The binding site on UPF0225 protein SAMN04488544_3114, from Actinomycetes, poses a problem of charge and shape. It spreads over helices, strands and loops and is rich in arginine, whose flexible side chain ends in a well-hydrated positive charge. A binder has to make up for the water it displaces there.

Target sequence: MTGDEPCPCASRLAYAACCEPLHDGRDAAPTAERLMRSRFAAYATGREDYVFRTWHPRTRPADVEPAPGLVWTGLTVVEVQAGTADDTEGTVEFKAAYEAADGPGVMHERSRFVRRGSRWVYLDGDAL

Starting antibody Fv: VH: QITLKESGPTLVKPTQTLTLTCTFSGFSKSDIDGETSWIRQPPGKALEWLASIWTPKNKTNNPSLKSRLTVTKDTSKNQVVLTMTNMDPVDTATYYCARELDNIKQDELEFVWGQGTLVTVSS VL: DIQMTQSPSSLSTSVGDRVTITCRASQGVYNELAWYQQKPGKAPKLLIYAASNLDSGVASRFSGSGSGTDFTFTISSLQPEDVATYFCQQYVFKPLTFGQGTKLEIK

In silico complex, binder last:
Amino acid sequence: MTGDEPCPCASRLAYAACCEPLHDGRDAAPTAERLMRSRFAAYATGREDYVFRTWHPRTRPADVEPAPGLVWTGLTVVEVQAGTADDTEGTVEFKAAYEAADGPGVMHERSRFVRRGSRWVYLDGDAL
Amino acid sequence: QITLKESGPTLVKPTQTLTLTCTFSGFSKSDIDGETSWIRQPPGKALEWLASIWTPKNKTNNPSLKSRLTVTKDTSKNQVVLTMTNMDPVDTATYYCARELDNIKQDELEFVWGQGTLVTVSS
Amino acid sequence: DIQMTQSPSSLSTSVGDRVTITCRASQGVYNELAWYQQKPGKAPKLLIYAASNLDSGVASRFSGSGSGTDFTFTISSLQPEDVATYFCQQYVFKPLTFGQGTKLEIK
């Protein structure tokens, strides 16, 4: 992924102007939705380091591993509840389309986010 | 309000196993959940992180110490235990436990350190 | 691992002077950077978390700033009780890593 390419989060901005600063630890996502989109972009760009460090330690797996052969192909945000810059909790329901060795699929999840100190982190989610 | 205290031997011979216990007291009744870390400081040197534990399934050891470290948690006793095998004189240090407390509902973080315990490794 | 480079390694100055200590991370750590004070024989005492938030009960002469990779700690007017070693620490990544410290003395 180069900085000139479109950001996978579906913002229509270049990666360098969108998620790259977040992935590099320069800026934090200001809202739960922005965090969710940036985490999707991290999965799509192989930035598992960002996925790991934006995951609440209470619920985080020991390692975040890439899924070889899986390509994320699209993201649709279905619903956002709370999670504004002034909130401490929020949820984002989304559908993420992918291609895998056994064919196309869709991940549908309602994810919970909390503010941990100065930034938003992913807490956990329910598959739908 | 939460207080941490390290306990265990202060003198250990080379090759022996060190066991240190961090005991918590003064708990808040709210949704306090936290990560406990063990950190050491050799005399006159920088602090070095050893291990952290949140749950029995969510724990990490400093990879530079290989498999010498085991960390466990007993929530019924409010204790976290560090075991460090094959002690050597270079492991002489003050050992601290520290706890990051996260109150999700209040968006607050608290960092609490124990007083530390000096462990000398000598023949 | 995230290397924390702290500067200066030691500093000797006068009561009332402004003190500035810097800390640079080898990669971005957002603003999740703490500053500690440590006196001989004592545990580290947290002064600042999240780069700029003063811990409860800490004197207002202490302050911090920065984000990403570059952080600054300041004592606006040095007091005799501030003689200590000061450390930065990032708390985003494991291993948790600390600066080597700045030993602060009074002339």

None of these binders has been made or tested, and all structures and binding effects are predictions. Numbering is sequential along each chain. Binder residues are marked VH or VL, and unmarked residues belong to the target. Each trial is compared with the parent sequence, the best design up to that point.

## Trial 1

VH T60, in CDR-H2, has no steady target contact, while VH I104, in CDR-H3, rests against V114. Do VH T60Y and VH I104Y together favour binding or disfavour it?

Result: They are predicted to favour it, and both enter the parent sequence. VH Y104 still meets V114, and VH Y60 reaches F52. The added aromatic contact may help, but neither change is tested alone.

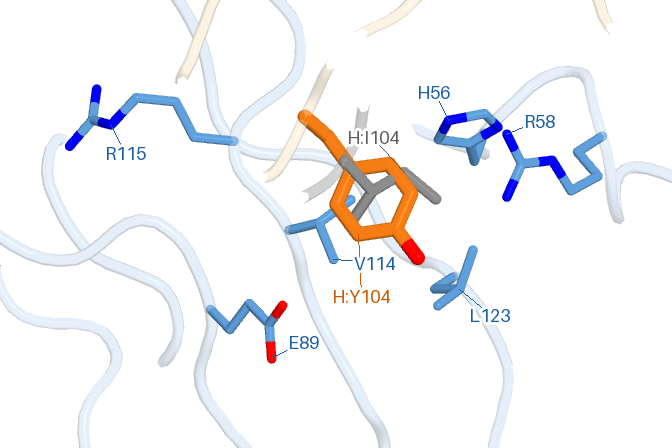
VH I104Y near target V114, R115 and L123, with the old side chain gray, the new one orange and target residues blue. Dashes in these pictures mark polar contacts in a single prediction; only those that persist from model to model count as bonds in the text.

## Trial 2

VH D102, in CDR-H3, hydrogen-bonds to H56 and forms a salt bridge with R116. VL A50, in CDR-L2, grazes S118. What is the verdict on VH D102E with VL A50K?

Result: Unfavourable, with far weaker predicted binding, so both are dropped. The variant cannot be placed reliably on the target. A longer acid might misalign, or lysine might be repelled by the arginines.

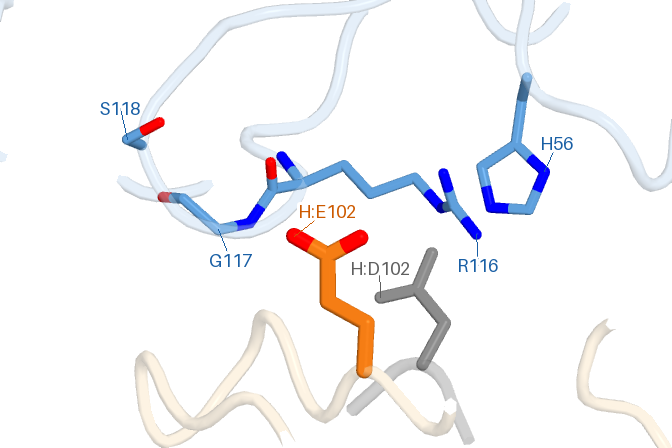
VH D102E near target H56 and R116.

## Trial 3

In CDR-H3, VH Y104 touches V114 and VH D107 pairs with R115. In CDR-L1, VL G28 skims D24 and G25, while VL Y30 lies against G25, D27, A28 and R119 and hydrogen-bonds to L22, G25 and R53. Should a variant with VH Y104F, VH D107S, VL G28Q and VL Y30T keep, gain or lose binding?

Result: It is expected to lose a great deal, and the parent sequence stands. No dependable bound structure emerges. Threonine probably cannot fill the space left by VL Y30, though the other changes may share the blame.

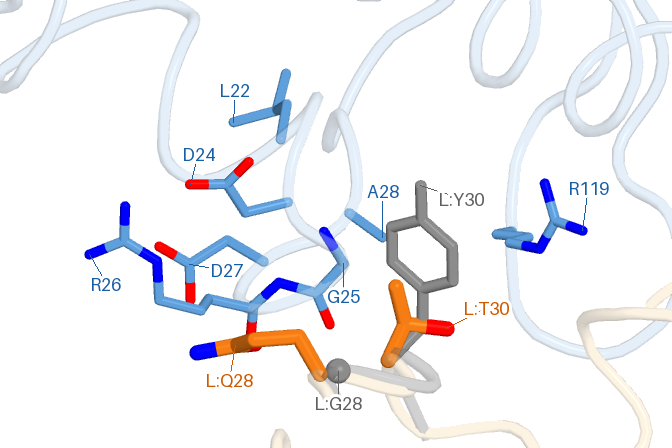
VL Y30T and VL G28Q, overlaid on the parent pose, near target L22, D24, G25 and R119.

## Trial 4

VH W54, in CDR-H2, covers H56 and P57, and VL F93, in CDR-L3, leans on target R53. If the binder carried VH W54I and VL F93Y, would binding get stronger?

Result: No, it is predicted to weaken, and the pair is set aside. VH I54 touches only P57, while VL Y93 adds a hydrogen bond to target R53. Losing the H56 contact may outweigh that bond in this parent sequence.

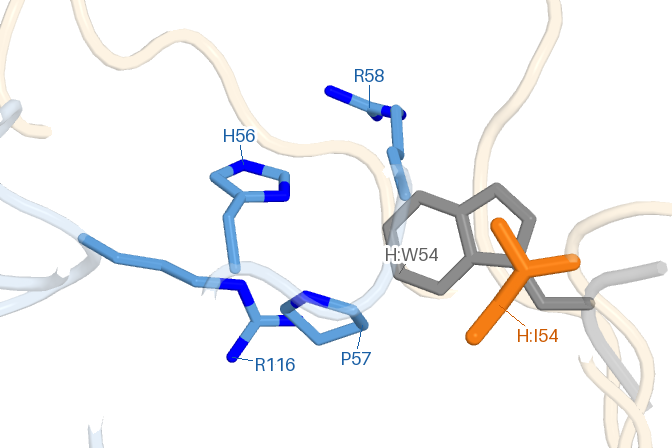
VH W54I near target H56, P57 and R58.

## Trial 5

VH W54 touches H56 and P57, and VL E32, in CDR-L1, pairs with R119. VH I32 (CDR-H1) and VL N53 (CDR-L2) lack steady contacts. Would VH I32D, VH W54I, VL E32D and VL N53R together disrupt binding?

Result: No, they enhance predicted binding, and all four carry forward. VL D32 keeps the salt bridge, VL R53 hydrogen-bonds to S118, VH I54 meets only P57, and VH D32 has no steady partner. Elsewhere, VH D107 bonds to the S118 backbone and VL V92 meets target R53, although VL K94 nears the like-charged R60. The new bonds to S118 may contribute to the gain.

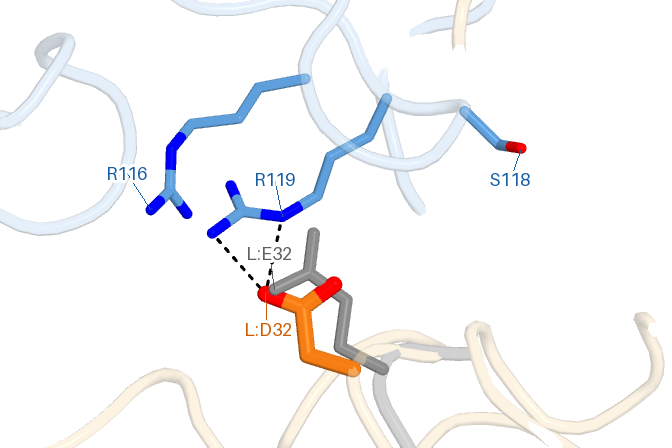
VL E32D near target R116, S118 and R119.

## Trial 6

VH K57, in CDR-H2, has no lasting contact, and VL F93 rests on target R53. VH K57E with VL F93Y: keep or toss?

Result: Keep both, as modelled binding improves. VH E57 only brushes A62, but VL Y93 and VL Y30 hydrogen-bond to target R53, and VH E100 gains a salt bridge and a backbone hydrogen bond with R58. Swapping lysine for an acid plausibly suits this positive surface, though its share is not isolated.

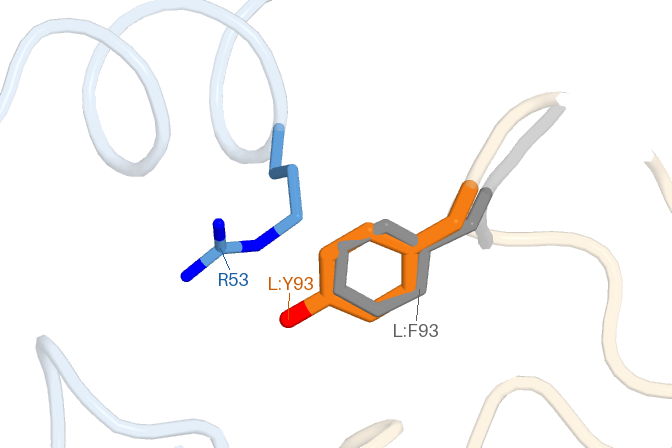
VL F93Y beside target R53.

## Trial 7

VH L109, in CDR-H3, sits against G117. Does VH L109D favour binding or disfavour it?

Result: It strongly disfavours predicted binding and is rejected. VH D109 holds no steady contact. R58 pairs with VH D33 in place of VH D32, its partner in the parent sequence, and loses its backbone bond with VH E100. Leucine probably offers a nonpolar fit against glycine that a water-seeking acid cannot.

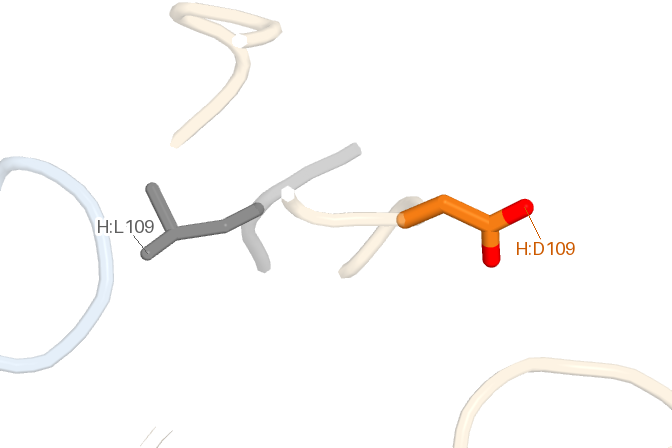
VH L109D, with the parent binder overlaid on the new pose and no target residue close enough to draw.

## Trial 8

VH Y60 touches F52, VH Y104 touches V114, VL D32 pairs with R119, and VL R53 lightly meets G117 and S118. What is the verdict on restoring the starting residues through VH Y60T, VH Y104I, VL D32E and VL R53N?

Result: Unfavourable. Computed binding is far weaker, so the parent sequence stays. The V114 and R119 contacts survive, but VH T60 and VL N53 lose touch with the target, and R58 loses bonds to VH D32 and VH E100. These losses seem to outweigh a new salt bridge between VH D107 and R115.

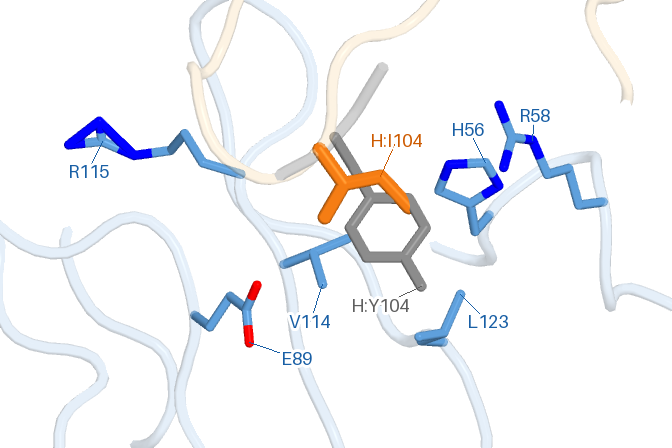
VH Y104I near target V114, R115 and L123.

## Trial 9

VH D102 hydrogen-bonds to H56 and pairs with R116. Is the VH D102T variant expected to keep, gain or lose binding?

Result: It is expected to lose binding and is discarded. Threonine hydrogen-bonds to R116 but gives up the salt bridge and the H56 contact, while R58 loses its salt bridges to VH D32 and VH E100. The negative charge appears to matter here.

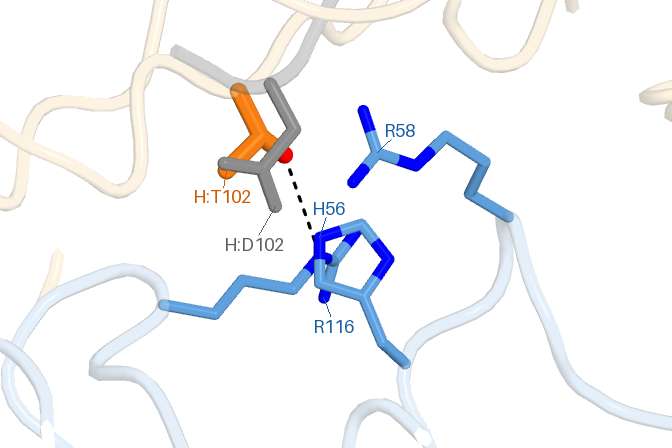
VH D102T near target H56, R58 and R116.

## Trial 10

VH E35, in CDR-H1, forms a salt bridge with R58, and VH D107 lies along R115. If the binder carried VH E35Q and VH D107Q, would binding get stronger?

Result: No, modelled binding weakens, and neither is kept. VH Q107 touches T88 and R115, but VH Q35 and VH E100 both lose their bonds to R58. Removing two acids probably reduces attraction to the arginines.

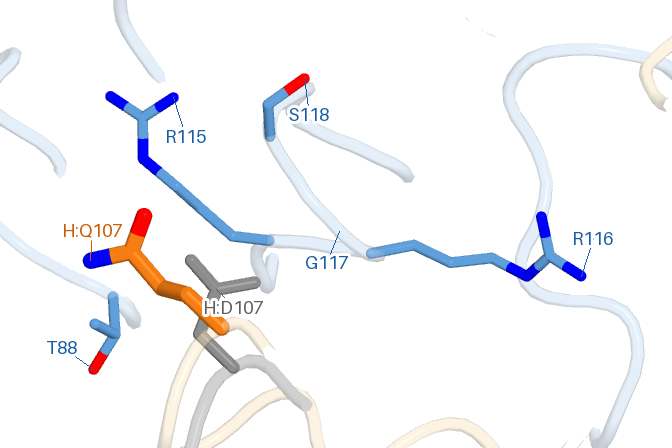
VH D107Q near target T88, R115 and G117.

## Trial 11

VH E57 grazes A62, and VH Y60 rests on F52. Would VH E57M with VH Y60L disrupt binding?

Result: Yes, predicted binding suffers, so the parent sequence remains. VH M57 still grazes A62, but VH L60 loses F52. Contacts of VH E100 with R58 and VL A50 with G117 also go. The missing ring, the missing charge or both could be responsible.

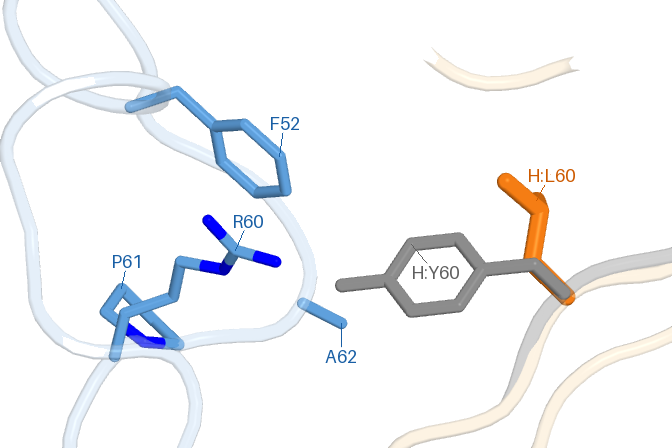
VH Y60L near target F52, R60 and A62.

## Trial 12

VH E57 makes only glancing contact with A62. VH E57D: keep or toss?

Result: Either, since computed binding is about the same, and the parent sequence retains glutamate. VH D57 has no steady contact, while VH D107 gains a bond to the G117 backbone. The length of this peripheral acid seems unimportant.

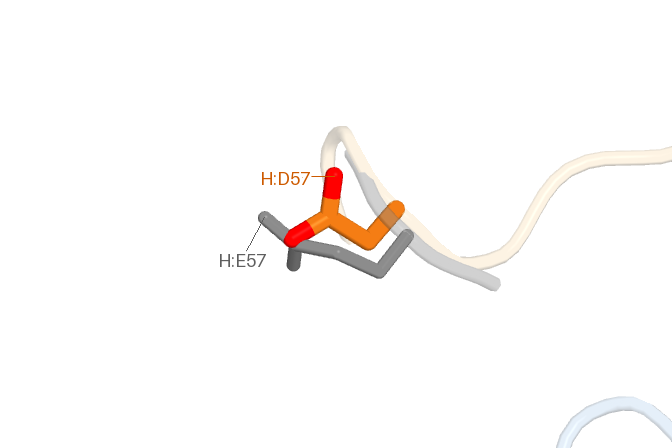
VH E57D, with no target residue near enough to show.

## Trial 13

VH G34, in CDR-H1, just reaches R58. Does VH G34A favour binding or disfavour it?

Result: It is predicted to favour binding and joins the parent sequence. Alanine itself still only brushes R58. That arginine gains a backbone hydrogen bond with VH S30 and switches its salt bridge from VH D32 to VH D31. VH N58 bonds to the R60 backbone, while VH I54 leaves P57. Being less flexible than glycine, alanine may steady a useful loop shape.

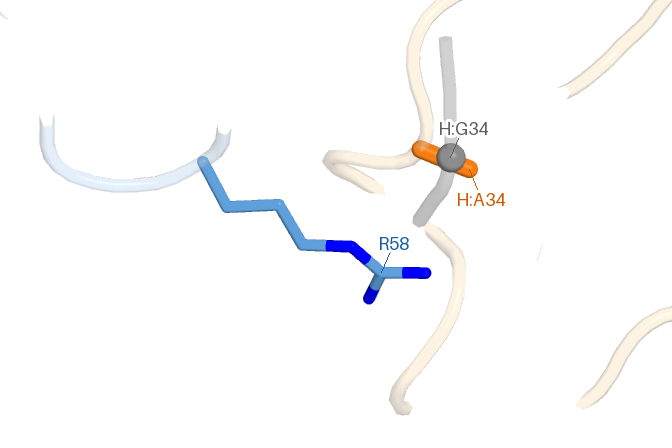
VH G34A beside target R58.

## Trial 14

In CDR-H3, VH L101 skims R58, VH Y104 lies against V114 and L123, and VH E108 has no steady partner. VL V29, in CDR-L1, grazes G25. What is the verdict on VH L101V, VH Y104I, VH E108D and VL V29I?

Result: Indifferent, with no real change in predicted binding, so none is adopted. VH I104 keeps both contacts, VH V101 and VH D108 hold none, and VL I29 makes a backbone hydrogen bond with G25. Isoleucine appears able to cover the same nonpolar patch as tyrosine.

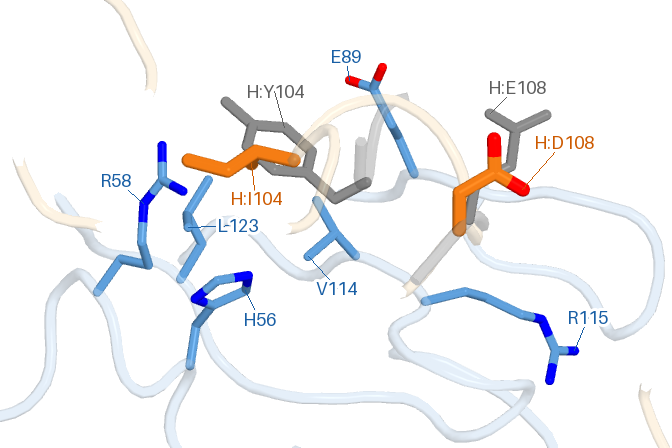
VH Y104I and VH E108D, with target V114, R115 and L123.

## Trial 15

VH Y104 covers V114 and L123, while VL R53 touches and hydrogen-bonds to S118. Should a variant with VH Y104V and VL R53N keep, gain or lose binding?

Result: It is expected to lose binding and is not retained. VH V104 only skims V114 and its neighbours, and VL N53 loses the hydrogen bond. Either side chain, or both, may be too short.

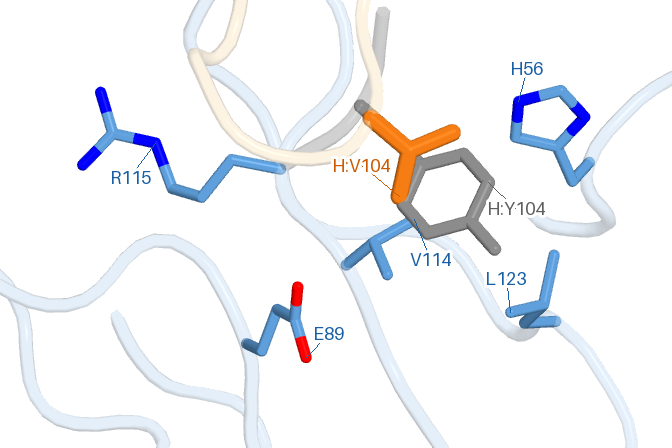
VH Y104V near target E89, V114 and L123.

## What the target wants

The best design comes from trial 13 and is predicted to bind far better than the start. It carries VH I32D, G34A, W54I, K57E, T60Y and I104Y, together with VL E32D, N53R and F93Y.

Final sequence: VH: QITLKESGPTLVKPTQTLTLTCTFSGFSKSDDDAETSWIRQPPGKALEWLASIITPENKYNNPSLKSRLTVTKDTSKNQVVLTMTNMDPVDTATYYCARELDNYKQDELEFVWGQGTLVTVSS VL: DIQMTQSPSSLSTSVGDRVTITCRASQGVYNDLAWYQQKPGKAPKLLIYAASRLDSGVASRFSGSGSGTDFTFTISSLQPEDVATYFCQQYVYKPLTFGQGTKLEIK

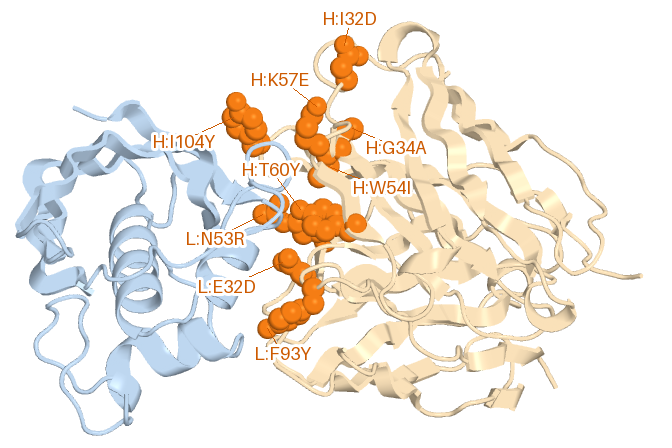
The final complex, with the target pale blue, the binder pale orange and side chains that differ from the start as orange spheres.

The predictions favour acids placed against the target's arginines: VH D102 and VH E100 at R116, CDR-H1 acids around R58, and VL D32 at R119. Alanine at VH 34 seems to support the arrangement at R58.

They also favour close packing between these charges. Tyrosines suit VL 30 along the G25 loop, VH 60 at F52 and VL 93 at target R53. VH 104 takes tyrosine or isoleucine against V114 and L123, and VH 109 prefers leucine at G117, with VH D107 and VL R53 hydrogen-bonding to the same turn. Many of these preferences rest on grouped changes and remain tentative.

The clearest things to avoid are an aspartate at VH 109 and loss of the charge at VH 102. Lengthening VH D102, shrinking VL Y30 and removing the ring at VH 60 are also suspect. Even on this positive surface, the predictions favour an acid only where it does not cost a useful nonpolar contact.